# Edits to a minibinder against a RelE/ParE family toxin

Target sequence: MSNLRKPIKVRLLKEAEEYFFAQSEKVQVKFHLAFDKVEAGHKGKWFEKLKGTDGLYEFRQSDHQKFYRVFAFWDSEERNTLIIGTHGFDKKSNKTPRKEIRKAEQIKRKYFETKISIK

Starting 72-residue binder: MTLEELFERMLSNPENRRYAEEQGRRYEAWEAEYRRRHGGRAPSAADLPEDDLLDLAIGALFEYLMEKRRRQ

Here is the predicted structure of the unmutated complex.
Amino acid sequence: MSNLRKPIKVRLLKEAEEYFFAQSEKVQVKFHLAFDKVEAGHKGKWFEKLKGTDGLYEFRQSDHQKFYRVFAFWDSEERNTLIIGTHGFDKKSNKTPRKEIRKAEQIKRKYFETKISIK
Amino acid sequence: MTLEELFERMLSNPENRRYAEEQGRRYEAWEAEYRRRHGGRAPSAADLPEDDLLDLAIGALFEYLMEKRRRQ
Repeated sequence: MSNLRKPIKVRLLKEAEEYFFAQSEKVQVKFHLAFDKVEAGHKGKWFEKLKGTDGLYEFRQSDHQKFYRVFAFWDSEERNTLIIGTHGFDKKSNKTPRKEIRKAEQIKRKYFETKISIK
Repeated sequence: MTLEELFERMLSNPENRRYAEEQGRRYEAWEAEYRRRHGGRAPSAADLPEDDLLDLAIGALFEYLMEKRRRQ
């Protein structure tokens, strides 16, 4: 793999952005730090690939009250390598609901379909 | 909005400010222990514990802003 890499950019689609700004300012800071760390190439349990999905990744935050999640995927067709946030949701347990996975995969498909039709 | 601007907004809430101050003390204690184990060498962001990474990053950011304000 080449060490000459495209800059990583984290971009939030509308629903992910709406979720982000609906959270407390502390949770927003924690997510922003996670996005910045990914852009700098850092790894951690706060951002992992979801096994058994069509290329989905999950940003993870938590506090004493609940778990916060934002799904994402790579857009390798961009000149820059991009991670695209699809939407966010609150988790009550460690298990990611399959409903949310299906939603994120649907958003990913629509993203690439829209991109192709514009070209 | 920049991270610094968002963090300043976070700190305007007293509970969030107390949280950030607590993380700042945690970061300083962690940094001092790191230096003790590494011959006085300062840690980098990559050295932060994975499970505490973001809380300690908030602590580091808090200490940075307090130091910056003292120099004004």

The target was a type II toxin-antitoxin system RelE/ParE family toxin from the Bacteroidota/Chlorobiota group. The site centred on a helical stretch from target E25 to K37, together with loop residues K43, K45 and W46 and strand residues R60 to S62. The binder met it mainly through its first and third helices. No binder was made or assayed, and all structures and binding effects were predicted.

Each mutant was built on, and compared with, the working design, meaning the best binder up to that point. Edits always refer to binder residues.

## L3->N and D55->K

Together, L3->N and D55->K left the predicted hold on the target far looser. L3, in helix 1, had packed against target H32 and L33, and D55, in helix 3, had formed a salt bridge with target K30. The mutant could not be placed reliably. Lost hydrophobic packing and repulsion between lysines were both plausible causes.

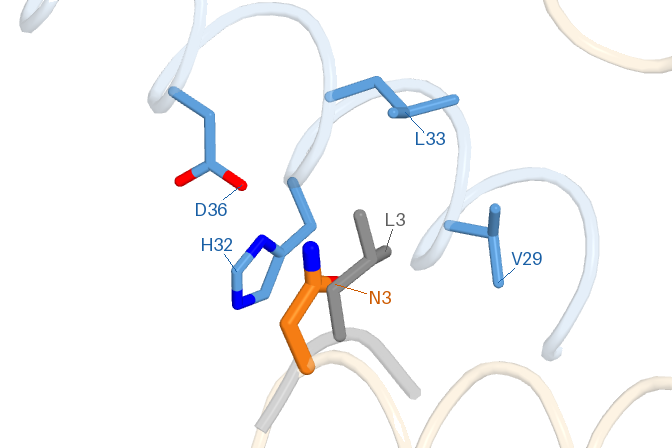
L3->N overlaid on the earlier pose, with the old side chain gray, the new one orange and target V29, H32, L33 and D36 blue. In every panel, a dashed line is a polar contact in that particular model; some don't hold up in repeat predictions, and the text doesn't count them.

## F7->M and Y19->W

Benchmarked against the working design, the F7->M, Y19->W mutant ranked about equally for predicted binding and was not kept. Position 7 in helix 1 still lay against target V29, and position 19 in helix 2 against target K26, suggesting that other large nonpolar side chains could serve. Binder L54 and I58 lost contact with target K30.

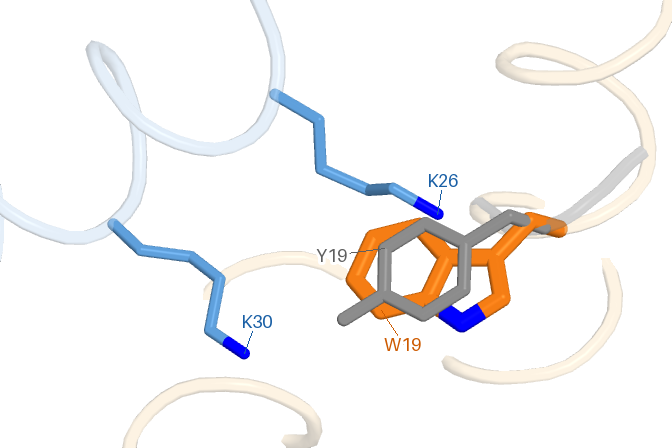
Y19->W with target K26 and K30.

## L3->N and I58->L

The computed verdict on L3->N with I58->L was a severely impaired binder. I58, in helix 3, had packed against target V29, K30 and L33, but the mutant's pose was too uncertain to assign contacts. The recurrence of N3 cast suspicion on a polar side chain beside target H32 and L33, without isolating it.

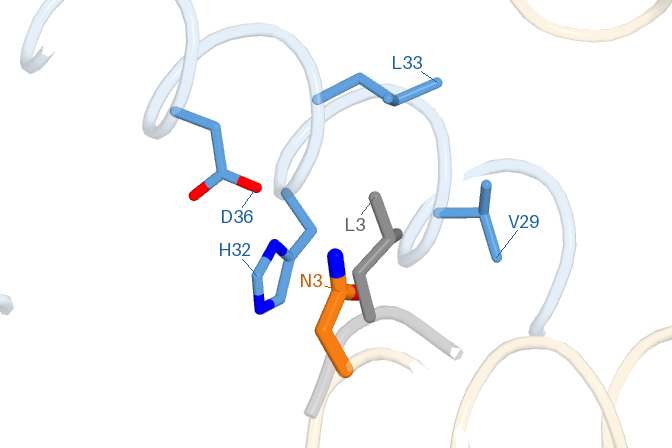
L3->N overlaid on the earlier pose, with target V29, H32, L33 and D36.

## L53->Q

L53->Q tightened the predicted hold, and this mutant became the working design. Position 53, in helix 3, packed against target W46 before and after. Glutamine may have suited a spot flanked by lysines, but the contacts did not explain the gain: binder E50 lost a hydrogen bond to the target K45 backbone, and binder L54 lost contact with target K30.

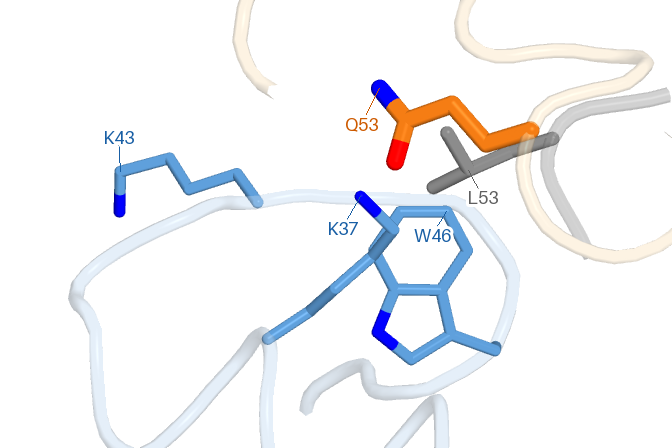
L53->Q with target K37, K43 and W46.

## L3->Y and I58->L

The L3->Y, I58->L mutant ranked below the working design for predicted binding. Y3 retained the packing on target H32 and L33, while L58 kept target V29 and L33 but lost K30. Binder L54 also lost target K37. The bulkier tyrosine may have fitted less well, although either edit could have been responsible.

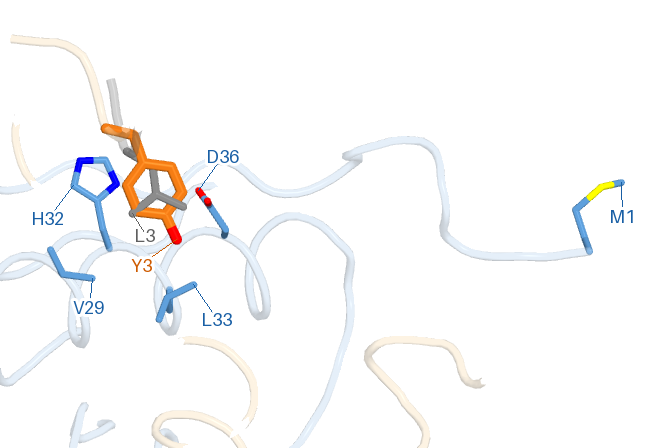
L3->Y with target M1, V29, H32, L33 and D36.

## Y19->W and I58->Q

Y19->W with I58->Q was predicted to give an impaired binder. W19 stayed on target K26. Q58 lost target K30 and placed a polar amide against the hydrophobic target V29 and L33, a likely mismatch. Nearby, binder L54 and A57 lost their contacts with target A34 and L33, respectively.

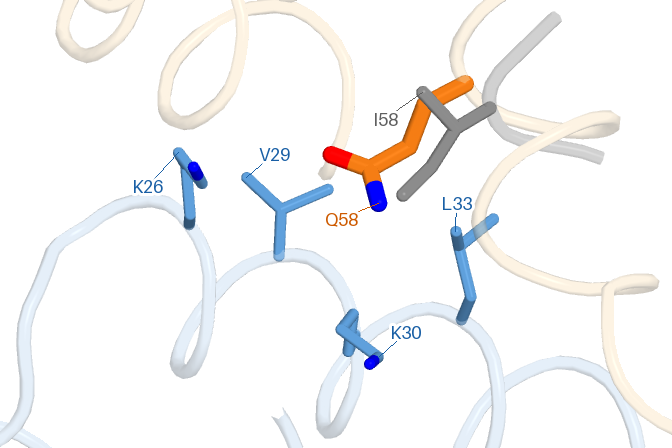
I58->Q with target K26, V29, K30 and L33.

## M10->F and Q53->A

M10->F and Q53->A together loosened the modelled hold. In helix 1, F10 covered target E25, K26 and V29 as methionine had. A53 still touched target W46, presumably with less surface. The decline came even though binder A46 gained contact with target H42 and binder E50 regained its bond to the target K45 backbone.

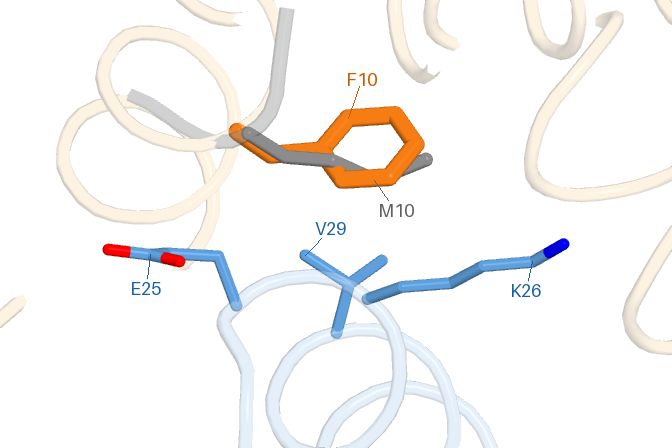
M10->F with target E25, K26 and V29.

## Y19->F and L54->G

Against the working design, the Y19->F, L54->G mutant ranked higher for predicted binding, and both edits were carried forward. F19 kept the contact with target K26 without a hydroxyl. L54, in helix 3, had packed against target L33, A34, K37 and W46, whereas G54 only grazed target K30.

The backbone of binder Q53 gained a hydrogen bond to target K30, while binder A57 and I58 lost target L33 and V29, respectively. Removing the leucine may have let helix 3 settle differently, but neither edit was tested alone.

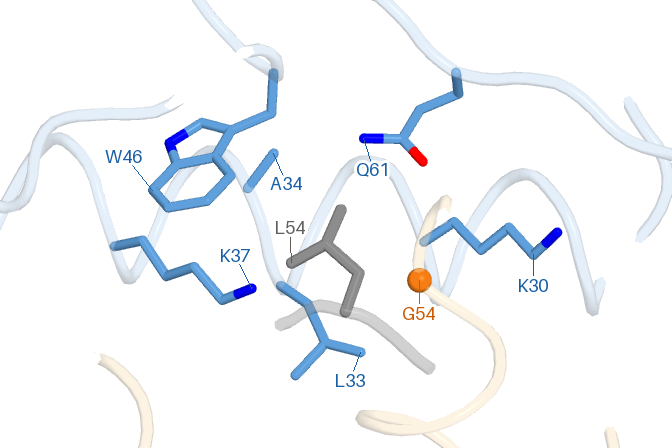
L54->G with target K30, L33, A34, K37, W46 and Q61.

## F19->Q

The prediction for F19->Q was a greatly impaired binder. The phenyl ring had rested against target K26, which glutamine hardly reached. This single edit suggested that position 19 needed a broad nonpolar face, probably to cover the lysine's aliphatic stem.

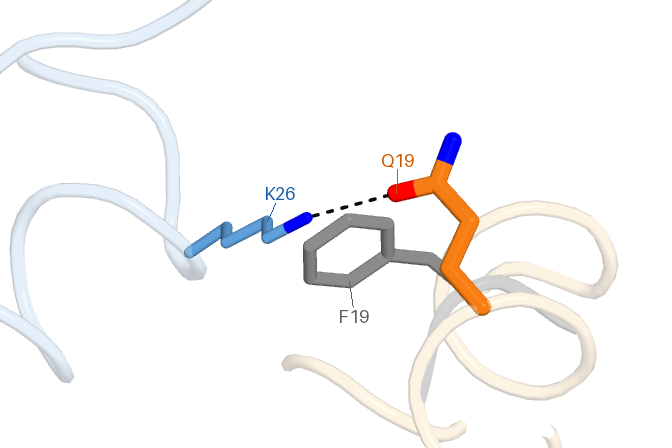
F19->Q with target K26.

## A46->N

A46->N left the predicted hold about as it was and was not adopted. Both side chains, in the binder loop before helix 3, touched target H42, and the amide added no hydrogen bond.

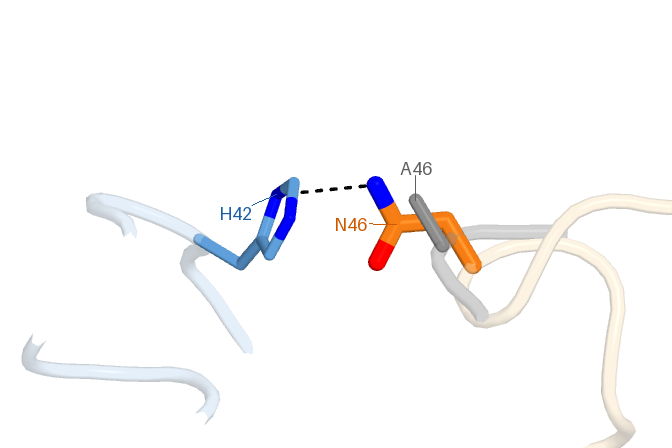
A46->N with target H42.

## M1->H and L6->Y

The M1->H, L6->Y mutant fell below the working design in predicted binding. The binder's first residue only brushed target H32 in either form. L6, in helix 1, had packed against target Q28, V29 and H32. Y6 kept H32 but exchanged the others for target F20 and F21, perhaps because the ring was too large for leucine's place. The backbone bond from binder Q53 to target K30 also disappeared.

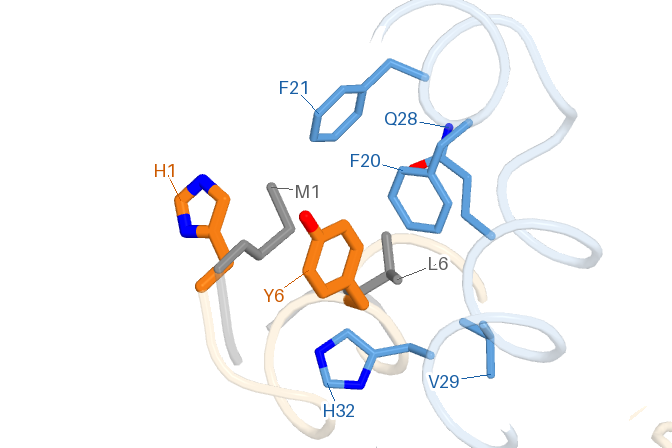
L6->Y and M1->H with target F20, F21, Q28, V29 and H32.

## M10->F and I58->L

The computed verdict on M10->F with I58->L was an improved binder, which became the working design. F10 kept target E25, K26 and V29. Position 58 moved from target K26 and K30 to V29, a more natural partner for an aliphatic side chain. Binder Q53 traded its backbone bond to target K30 for a hydrogen bond to target Q61. Both edits had appeared in mutants predicted to bind less well, so partner edits or background evidently mattered.

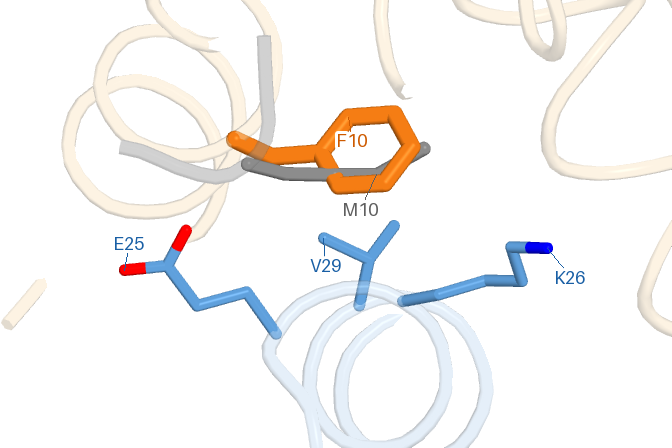
M10->F with target E25, K26 and V29.

## A46->S and D51->E

With A46->S and D51->E, the predicted hold was essentially unchanged, and neither edit was kept. Binder A46 had by then only skimmed target K43 and W46, and serine added a hydrogen bond to the K43 backbone. Loop position 51 remained marginally in touch with target S62. An exposed hydrogen bond may have gained little over bonding to water.

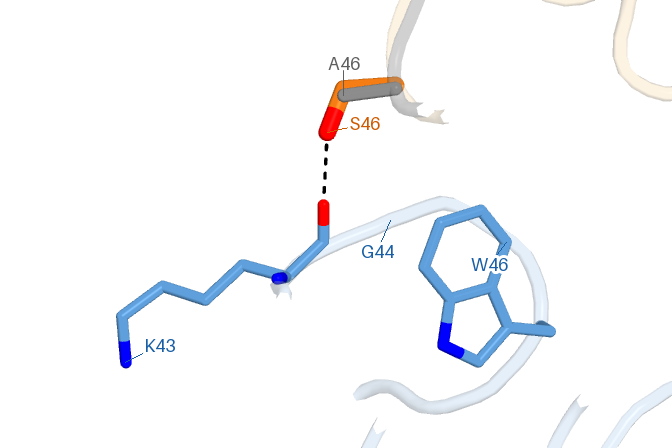
A46->S with target K43, G44 and W46.

## S44->T and Y64->A

The S44->T, Y64->A mutant ranked level with the working design for predicted binding and was set aside. Neither loop position 44 nor helix 3 position 64 made a lasting target contact before or after, which probably explained the tolerance.

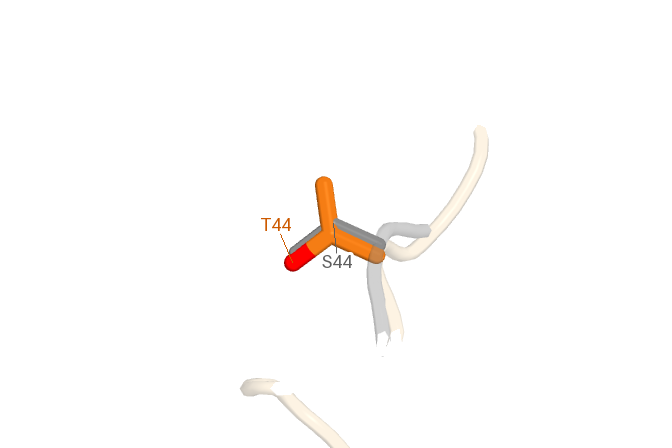
S44->T, with no target residue near enough to be drawn.

## F19->Y and Q53->A

F19->Y with Q53->A was modelled as a much poorer binder. Y19 still packed against target K26. Q53 had lain against target W46 while hydrogen bonding to target Q61 and the R60 backbone, and alanine kept only the packing. Those lost bonds offered the likeliest explanation, though the restored hydroxyl could have contributed.

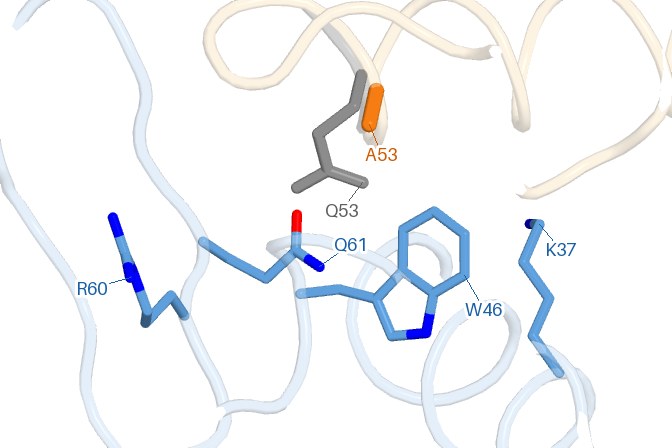
Q53->A with target K37, W46, R60 and Q61.

## L3->R

L3->R left the predicted hold far looser. L3 had packed against target H32 and L33, with a backbone hydrogen bond to H32, whereas the mutant yielded no dependable pose. This isolated edit, consistent with the asparagine and tyrosine mutants, suggested a need for a compact hydrophobic side chain.

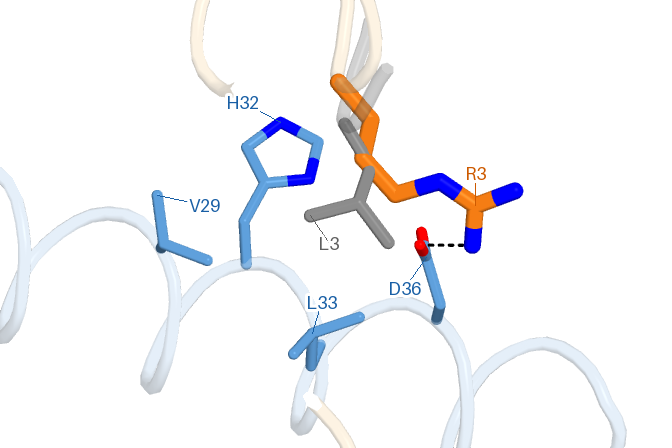
L3->R overlaid on the earlier pose, with target V29, H32, L33 and D36.

## Final design and target preferences

The best design carried M10->F, Y19->F, L53->Q, L54->G and I58->L. Its predicted binding was far better than that of the starting binder, and its interface was modelled with confidence.

Final sequence: MTLEELFERFLSNPENRRFAEEQGRRYEAWEAEYRRRHGGRAPSAADLPEDDQGDLALGALFEYLMEKRRRQ

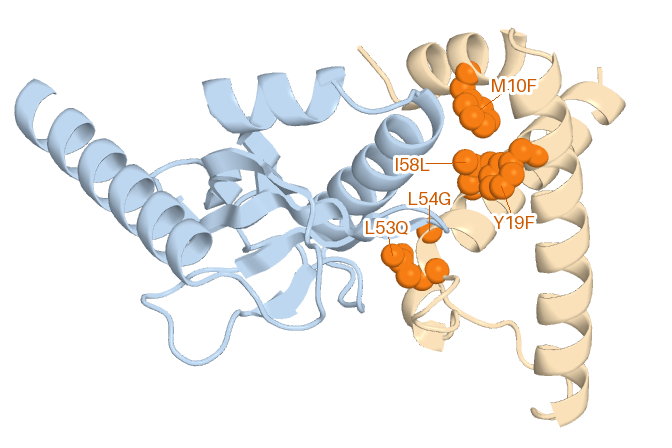
The final complex, with the target pale blue, the binder pale orange and the side chains changed from the start as orange spheres.

The predictions favored hydrophobic cover of the target helix: binder L3 on target H32 and L33, binder L6, F7, F10 and L58 around target V29, and an aromatic ring at position 19 on target K26. Polar contacts bordered this patch. Binder Q53 lay against target W46 and bonded to R60 and Q61, while binder D55 and E50 formed salt bridges with target K30 and R60, respectively. Glycine was accommodated at binder position 54, and positions 44, 46, 51 and 64 tolerated the edits tried.

The predictions argued most directly against arginine at binder position 3 and glutamine at 19. On the weaker evidence of paired edits, they also disfavored asparagine at 3, tyrosine at 3 or 6, alanine at 53, lysine at 55 and glutamine at 58.